Researcher: The target is a cupin domain-containing protein from Pirellulaceae, and the binder is an antibody Fv with a heavy chain (HC) and a light chain (LC).

Target: MNLGNTSEDVISISTTGEWPDAVRSEVLLKSDRLRVVRIVMAAGACLKEHSAPGDLLVQCCQGKVAFSLGQKLHTLEPGQLIFVPDRLAHAVEAIENAQLLLTIALDS

Starting design, HC then LC: VH: EVQLVQSGAEVKKPGESLNISCKASGYSFDYFLFAWVRQLPGKGLEWMGIIYPGVSETRYSPSFQGQVTISADKSISTAYLQWRSLKASDSAVYYCARRRLGRKEFDLWGRGTLVTVSS VL: QSVLTQPPSVSGAPGQRVTISCAGSSSNIGGGSSVYWYQQLPGTAPKLLIYGNSNRASGVPDRFSGSKSGTSASLAITGLQAEDEADYYCQSYDKGQFAPPVFGTGTKVTVL

Predicted starting complex, target first:
Amino acid sequence: MNLGNTSEDVISISTTGEWPDAVRSEVLLKSDRLRVVRIVMAAGACLKEHSAPGDLLVQCCQGKVAFSLGQKLHTLEPGQLIFVPDRLAHAVEAIENAQLLLTIALDS
Amino acid sequence: EVQLVQSGAEVKKPGESLNISCKASGYSFDYFLFAWVRQLPGKGLEWMGIIYPGVSETRYSPSFQGQVTISADKSISTAYLQWRSLKASDSAVYYCARRRLGRKEFDLWGRGTLVTVSS
Amino acid sequence: QSVLTQPPSVSGAPGQRVTISCAGSSSNIGGGSSVYWYQQLPGTAPKLLIYGNSNRASGVPDRFSGSKSGTSASLAITGLQAEDEADYYCQSYDKGQFAPPVFGTGTKVTVL
């Protein structure tokens, strides 16, 4: 969905759509300083280790994921989030079908 | 020198319990995921289940759900495969294998534990 | 009930090329899941050869190569050598709860 002219509108995070074969991502909001992305992951799907282009918040909205940051694993369940500093490599794997909200602080 | 050291061969009778182990050395145990794979005599490889020791999560193949217990002890970097009551059909070689979160290949395997169950 | 089907055996003389097929389905390889290959030398544990369809694991000679097309994958061994005599397994991930790994039926390579 294109949200360019609808930046003032309420954005729904919830979805009732079908689960993807692996991963589906959708940019919900993009500005000069912030990007908000919804990630929908089928159980067992993963996002390979990488670093974000800025400080990152990863919030679990549905399901459960395992999250690698530094040399430690975490779980995220609905209502939890984790902060990922710009430089740190991270990886994500869905333990159950999951939906994540990523908020990325962009440098100008 | 990075390796998975599995416990030695076992000879058991039907109905007996068994716990075999897989000790990780040379790296952080909490950082990896560990799977158990069965190889029946003269047959191929069968995935049994996986454990995420760093977050205490375990998942089983439907064929092995309720048949075995997979666990880990982080303090000694060891994963376990346990039977409450062995059957003759459990005679096989059992491998542990590891992977990283976010990577799907099993990049390191133990040498296997031969389990022989006979009356 | 997903199964990756491999020929039971292939053979070749030293220096020849052999190819091992790995037939999957829309629920695994055909659905976009990557393919992995393992070598199991006689009496030893499996060892990773190929990951992510075509990437060689560390220390694996470039005479081993992997590819994927449609619902199938292939492992090629060129310049066949005596030490290549082993069992070879493809592996992928099945669609379903937890996306479980699924192994191929295995192929014995014989060097003549």

How does this design sit on the target?

Modeller: Mostly through its heavy chain, over a greasy patch edged with charge. I'll mark binder residues HC or LC; any residue without a chain label is the target's. Numbering runs sequentially along each chain. HC Leu101 packs on Ala66, Phe67, Ser68, Leu73 and Glu93, while HC Val55 covers Leu73, His74 and Thr75. HC Tyr52 packs on Ala66, Glu93 and Ile95 and hydrogen-bonds to Glu93. Around them are salt bridges: HC Arg99 to Glu93, HC Arg100 to Glu49, HC Glu57 to Lys64 and LC Lys95 to Asp21. HC Tyr31 reaches Glu49 and Gln71, HC Lys104 the Gly44 backbone and Cys46, and LC Ala99 rests on Gly44. All of this, binding effects included, is a structure prediction model's reasonable guess, not a measurement.

Researcher: I'm planning to introduce HC Ser28→Met, Arg99→Pro and Leu101→Phe. What happens to binding?

Modeller: HC Ser28 has no steady contact, Arg99 holds the salt bridge to Glu93, and Leu101 fills the greasy patch. Predicted binding decreases sharply, so the working design stays as it is. The model finds no placement it trusts for this candidate. Losing the positive charge opposite Glu93 probably hurts, but the three substitutions can't be separated.

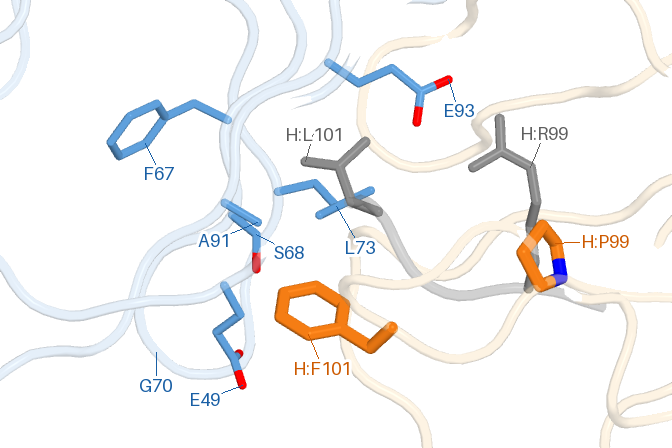
HC Leu101→Phe and Arg99→Pro, laid onto the earlier design's pose, with the old side chains gray, the new ones orange and target residues including Phe67, Leu73 and Glu93 blue. The close-ups each come from a single predicted structure, whose polar contacts are dashed; the text counts only contacts that most of the models share.

Researcher: We would like to know whether the HC Tyr31→Asp, HC Arg100→Gly, LC Gly96→Gln variant should be considered a downgrade from the working design.

Modeller: HC Tyr31 hydrogen-bonds to Glu49 and packs on Gln71, HC Arg100 forms a salt bridge with Glu49, and LC Gly96 only grazes Ala43. Yes, a large downgrade by prediction, and nothing is carried forward. Again no reliable pose emerges. One likely factor is charge: the heavy-chain pair removes a positive partner of Glu49 and adds a negative residue nearby.

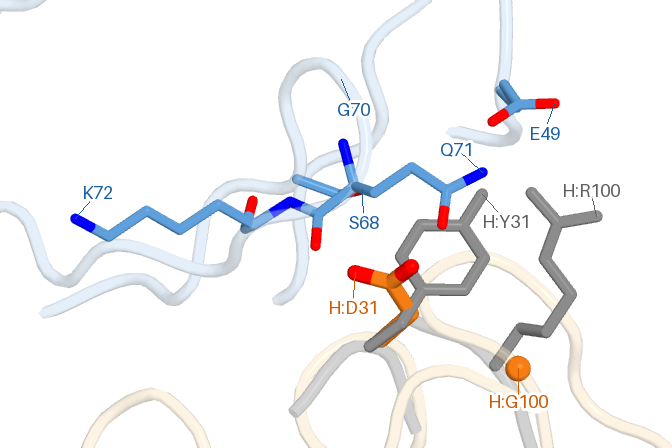
HC Tyr31→Asp and Arg100→Gly, laid onto the earlier design's pose, near target Glu49, Gln71 and Lys72.

Researcher: HC Val55→Ile, Leu101→Met and Gly102→Phe: keep or toss, binding-wise?

Modeller: HC Val55 and Leu101 both pack on the greasy patch, and Gly102 lies close to several residues without gripping any. Toss; predicted binding worsens. HC Ile55 now packs on Leu73, Thr75 and Ile95, but Met101 keeps only Leu73. HC Phe102 packs on Ser68, Ala91, Val92 and Glu93, and its backbone hydrogen-bonds to Glu93. Meanwhile HC Tyr52 loses its contacts with Ala66 and Glu93. The bulky Phe may be crowding its neighbors, though this trio can't prove it.

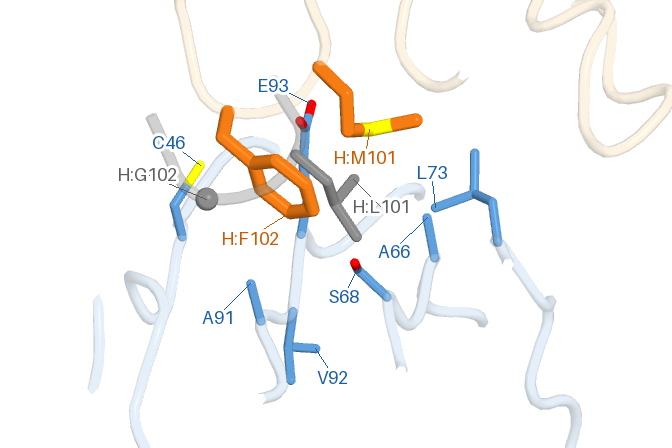
HC Gly102→Phe and Leu101→Met near target Ala66, Leu73, Val92 and Glu93.

Researcher: Next, HC Tyr31→Leu, Val55→Gln and Glu57→Asp. What happens to binding?

Modeller: HC Tyr31 touches Glu49 and Gln71, Val55 packs on Leu73, His74 and Thr75, and Glu57 pairs with Lys64 while packing on Ile95. Binding decreases in the prediction, and the working design is unchanged. HC Leu31 keeps Gln71 but can't hydrogen-bond to Glu49 through its side chain. HC Gln55 holds only Thr75, and the shorter Asp57 keeps Lys64 but loses Ile95. A polar Gln probably suits the greasy patch less well than Val, but the blame may be shared.

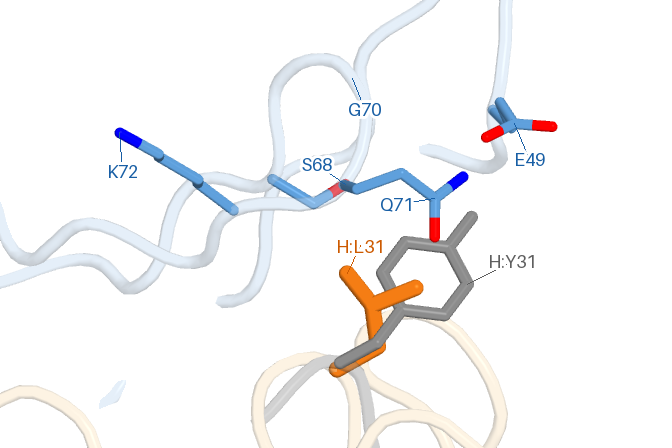
HC Tyr31→Leu near target Glu49, Gln71 and Lys72.

Researcher: Should the candidate with HC Val55→Ile, LC Lys95→Arg and LC Ala99→Ile be considered a downgrade?

Modeller: HC Val55 packs on the Leu73 to Thr75 stretch, LC Lys95 has its salt bridge with Asp21, and LC Ala99 touches Gly44. No, an upgrade by prediction, and all three substitutions join the working design. HC Ile55 adds Ala66 to its contacts, LC Arg95 keeps the salt bridge and also packs on Asp21, and LC Ile99 reaches Ala43 as well as Gly44. Larger greasy side chains and a retained positive charge plausibly help together; no single one can be credited.

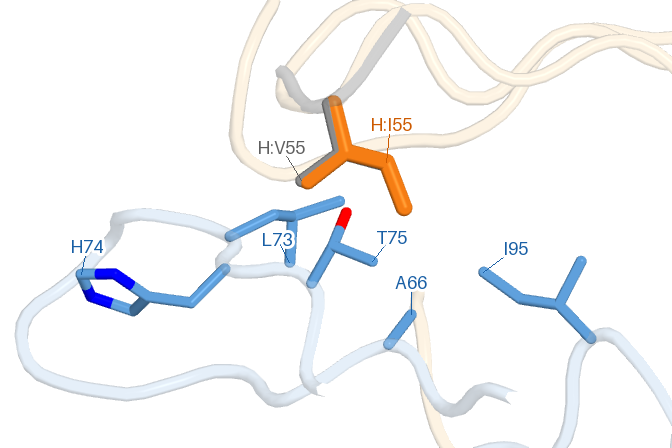
HC Val55→Ile near target Ala66, Leu73, His74, Thr75 and Ile95.

Researcher: From there, HC Ile55→Tyr, LC Gln97→Phe and LC Ile99→Lys: keep or toss?

Modeller: HC Ile55 packs on Ala66, Leu73, His74 and Thr75, LC Ile99 on Ala43 and Gly44, and LC Gln97 merely brushes Ala43. Toss; predicted binding worsens greatly. The model can't place this candidate with confidence, so there are no new contacts to read. Swapping greasy LC Ile99 for a charged Lys is a plausible part of the problem, but the two added aromatic rings could matter too.

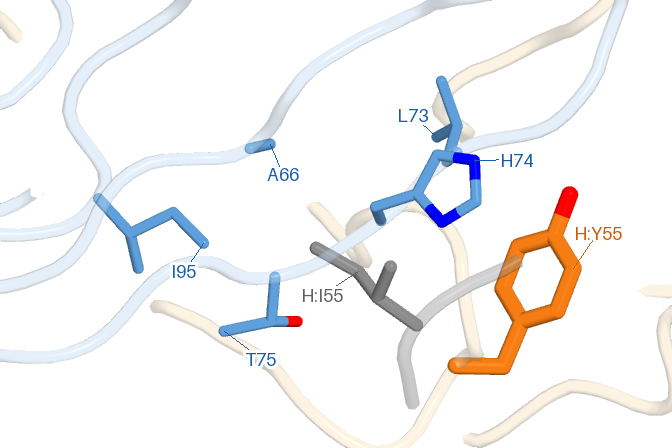
HC Ile55→Tyr, laid onto the earlier design's pose, near target Ala66, Leu73 and Ile95.

Researcher: I'm planning to introduce HC Tyr31→Gln, HC Leu101→Ser and LC Phe98→Tyr. What happens to binding?

Modeller: HC Tyr31 contacts Glu49 and Gln71, and HC Leu101 sits on the greasy patch. LC Phe98 packs on Asp21, Ala22, Gly44 and Ala45, with a backbone-to-backbone hydrogen bond to Ala43. Predicted binding decreases sharply, and the working design stands. No dependable pose remains. Small, polar HC Ser101 can't replace Leu's greasy bulk, which is a likely but unisolated cause.

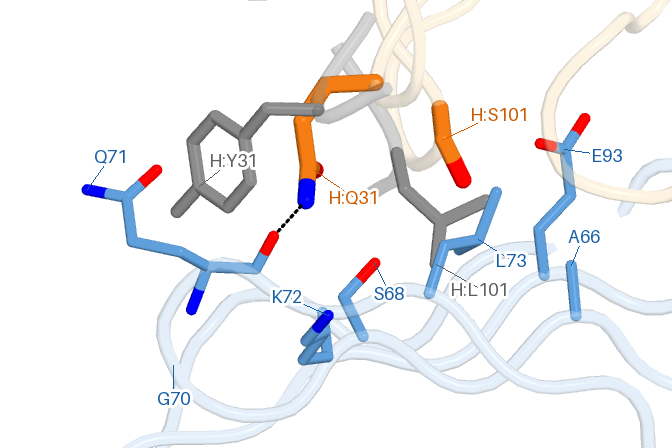
HC Leu101→Ser and Tyr31→Gln near target Ala66, Gln71, Leu73 and Glu93.

Researcher: Now a single substitution, HC Tyr52→Phe. Is it a downgrade from the working design?

Modeller: HC Tyr52 packs on Ala66 and hydrogen-bonds to Glu93. Yes, a downgrade by prediction. HC Phe52 packs on Leu73 instead, and HC Ile55 loses Ala66 and His74. Phe keeps the ring but lacks the hydroxyl, so the missing hydrogen bond to Glu93 is the likely reason.

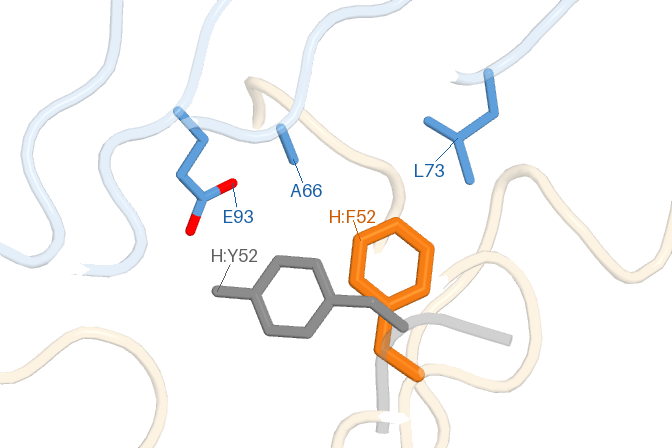
HC Tyr52→Phe near target Ala66, Leu73 and Glu93.

Researcher: And HC Tyr52→Asp at the same position: keep or toss?

Modeller: The same Tyr contacts with Ala66 and Glu93 are at stake. Toss; predicted binding worsens greatly, and Tyr52 remains. The model loses its confident pose. Asp gives up the aromatic ring and probably sets a negative charge close to negative Glu93.

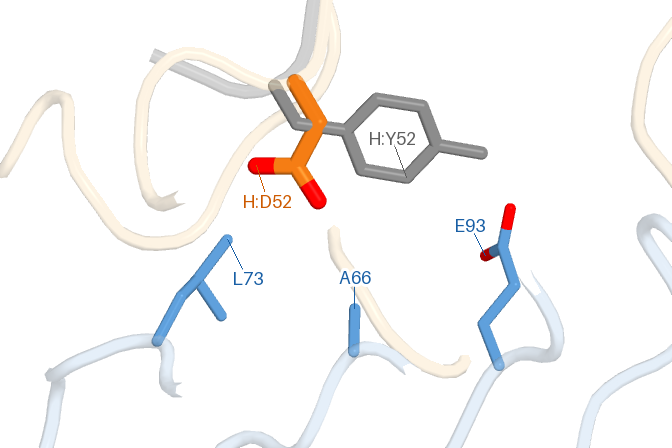
HC Tyr52→Asp, laid onto the earlier design's pose, near target Ala66, Leu73 and Glu93.

Researcher: What happens to binding with LC Pro100→Ala?

Modeller: LC Pro100 has no steady contact with the target. Predicted binding increases, and Ala100 joins the working design. It makes no steady contact either, but its neighbor LC Ile99 gains a backbone-to-backbone hydrogen bond with Ala43. The benefit may therefore be indirect, through the loop; the contacts say no more than that.

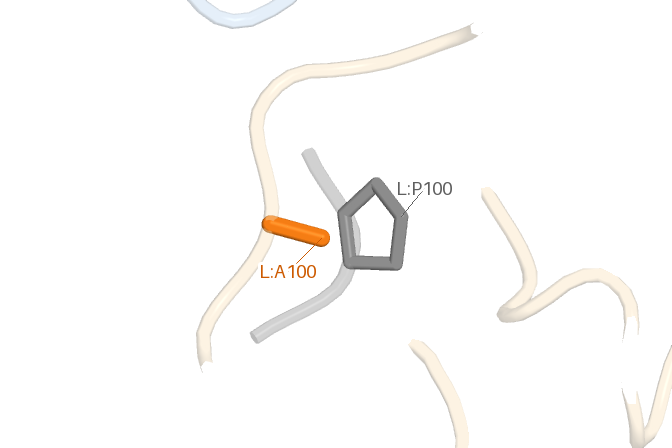
LC Pro100→Ala, with no target residue close enough to be drawn.

Researcher: Would LC Ile99→Pro be a downgrade?

Modeller: LC Ile99 now packs on Ala22, Gly44 and Ala45 and has that backbone hydrogen bond with Ala43. Yes, a large downgrade by prediction, so Ile99 stays. LC Pro99 makes no steady contact, and the HC Arg100 salt bridge with Glu49 disappears too. Proline lacks the backbone N–H of other residues and has less greasy reach than Ile, which probably costs this loop its hold.

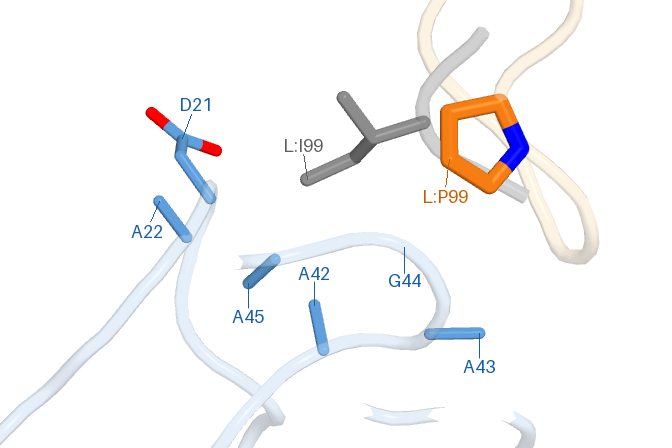
LC Ile99→Pro near target Ala22, Ala43, Gly44 and Ala45.

Researcher: HC Gly102→Phe, this time alone: keep or toss?

Modeller: HC Gly102 lies near Cys46, Leu47, Ala91 and Glu93 without a firm contact. Toss; predicted binding worsens greatly. Yet HC Phe102 packs on seven residues, among them Ala66, Phe67, Leu73 and Val92, and its backbone hydrogen-bonds to Glu93. In exchange, HC Tyr31 loses Gln71, and both Tyr52 and Ile55 lose Ala66. The large ring seems to displace side chains that were already working there.

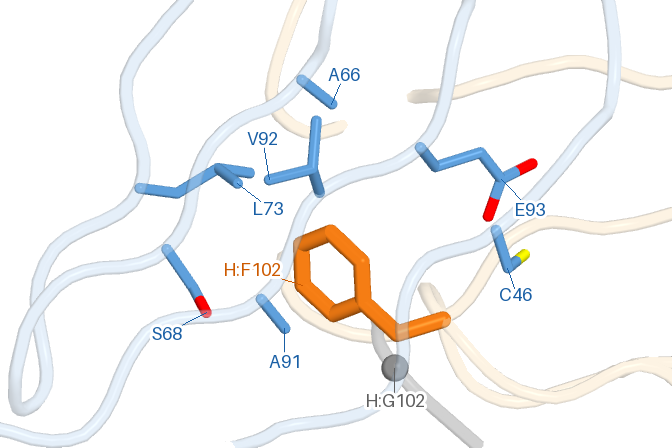
HC Gly102→Phe near target Ala66, Leu73, Ala91, Val92 and Glu93.

Researcher: I'm planning to introduce HC Glu57→Gln. What happens to binding?

Modeller: HC Glu57 forms a salt bridge with Lys64 and packs on Ile95. Binding stays put in the prediction, and the working design keeps Glu57. HC Gln57 still packs on Ile95 but, being neutral, gives up the salt bridge. That charge pair appears to contribute little overall.

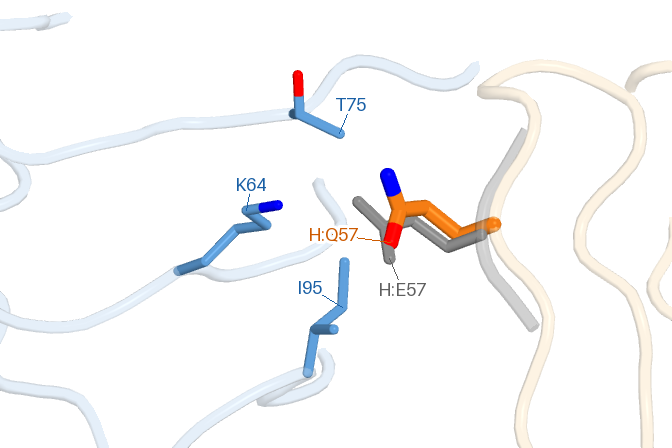
HC Glu57→Gln near target Lys64, Thr75 and Ile95.

Researcher: Is HC Leu33→Lys a downgrade?

Modeller: HC Leu33 sits lightly against Leu73 and Glu93. Yes, a large downgrade by prediction, and Leu33 stays. No trustworthy pose survives. Nearby Glu93 might seem to invite a Lys, but a charged chain beside greasy neighbors is probably a poor fit.

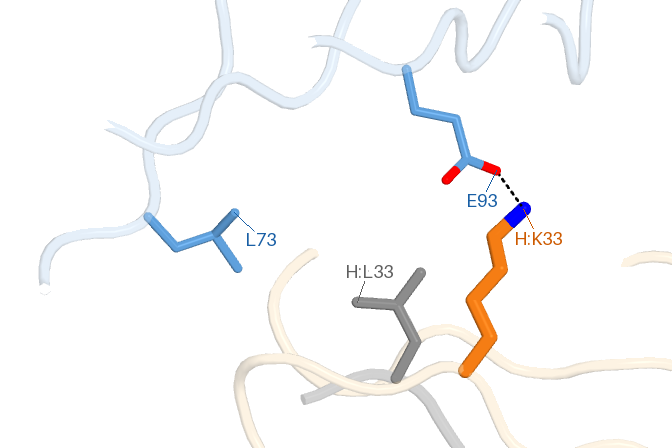
HC Leu33→Lys near target Leu73 and Glu93.

Researcher: HC Tyr31→Asn, Glu57→Tyr and Arg59→Lys: keep or toss?

Modeller: HC Tyr31 packs on Gln71 and Leu73, Glu57 touches Lys64 and Ile95, and Arg59 packs on Ile95 and hydrogen-bonds to its backbone. Toss; predicted binding worsens. HC Asn31 hydrogen-bonds to Gln71 and to the Lys72 backbone, and Tyr57 keeps Ile95 but not Lys64. HC Lys59 holds nothing steadily, so losing Arg59's grip is a reasonable suspect, though not an isolated one.

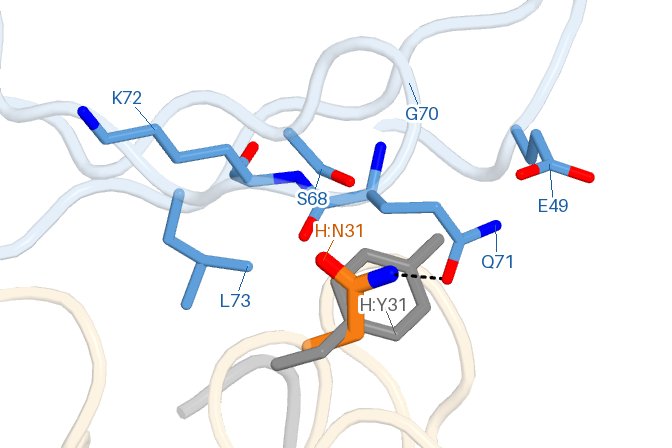
HC Tyr31→Asn near target Glu49, Gln71, Lys72 and Leu73.

Researcher: Which design is best overall, then?

Modeller: The one carrying HC Val55→Ile, LC Lys95→Arg, LC Ala99→Ile and LC Pro100→Ala. It is predicted to bind far better than the starting design, with a confident modelled interface.

Final design, HC then LC: VH: EVQLVQSGAEVKKPGESLNISCKASGYSFDYFLFAWVRQLPGKGLEWMGIIYPGISETRYSPSFQGQVTISADKSISTAYLQWRSLKASDSAVYYCARRRLGRKEFDLWGRGTLVTVSS VL: QSVLTQPPSVSGAPGQRVTISCAGSSSNIGGGSSVYWYQQLPGTAPKLLIYGNSNRASGVPDRFSGSKSGTSASLAITGLQAEDEADYYCQSYDRGQFIAPVFGTGTKVTVL

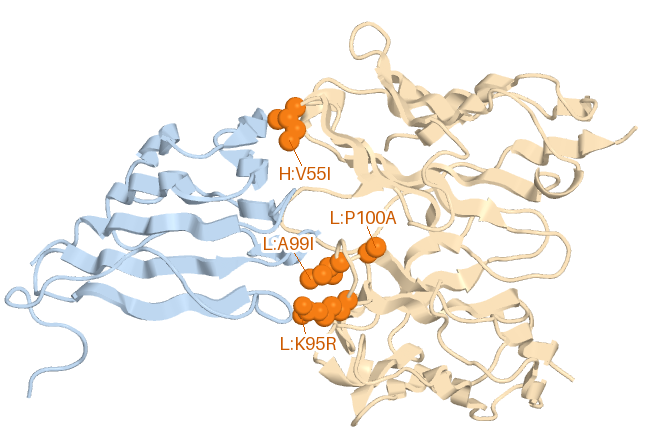
The whole final complex, with the target pale blue, the binder pale orange and the side chains that differ from the start shown as orange spheres.

Researcher: What does this target want from a binder?

Modeller: The predictions favor a greasy center with well-placed polar and charged partners. At the center, HC Leu101 and Ile55 cover Ala66 and Leu73. Phe, Met and Ser at 101 all appear in losing candidates, as do Gln and Tyr at 55, though always alongside other substitutions. HC Tyr52 has the clearest case: it needs both its ring and its hydroxyl, since Phe alone is worse and Asp far worse.

Around that center, positive HC Arg99 and Arg100 suit Glu93 and Glu49, and LC Arg95 suits Asp21, but no single substitution tests them. HC Glu57 tolerates a neutral Gln. HC Tyr31 is in place in the best design, and its four replacements all fall within losing groups, so its own worth is unsettled.

On the light chain, a greasy Ile99 with a free backbone N–H suits the Ala43 to Ala45 stretch, and proline there is best avoided. So are a bulky ring at HC 102 and a Lys at HC 33. The broader lesson is that extra contacts don't guarantee better predicted binding if they push good ones aside.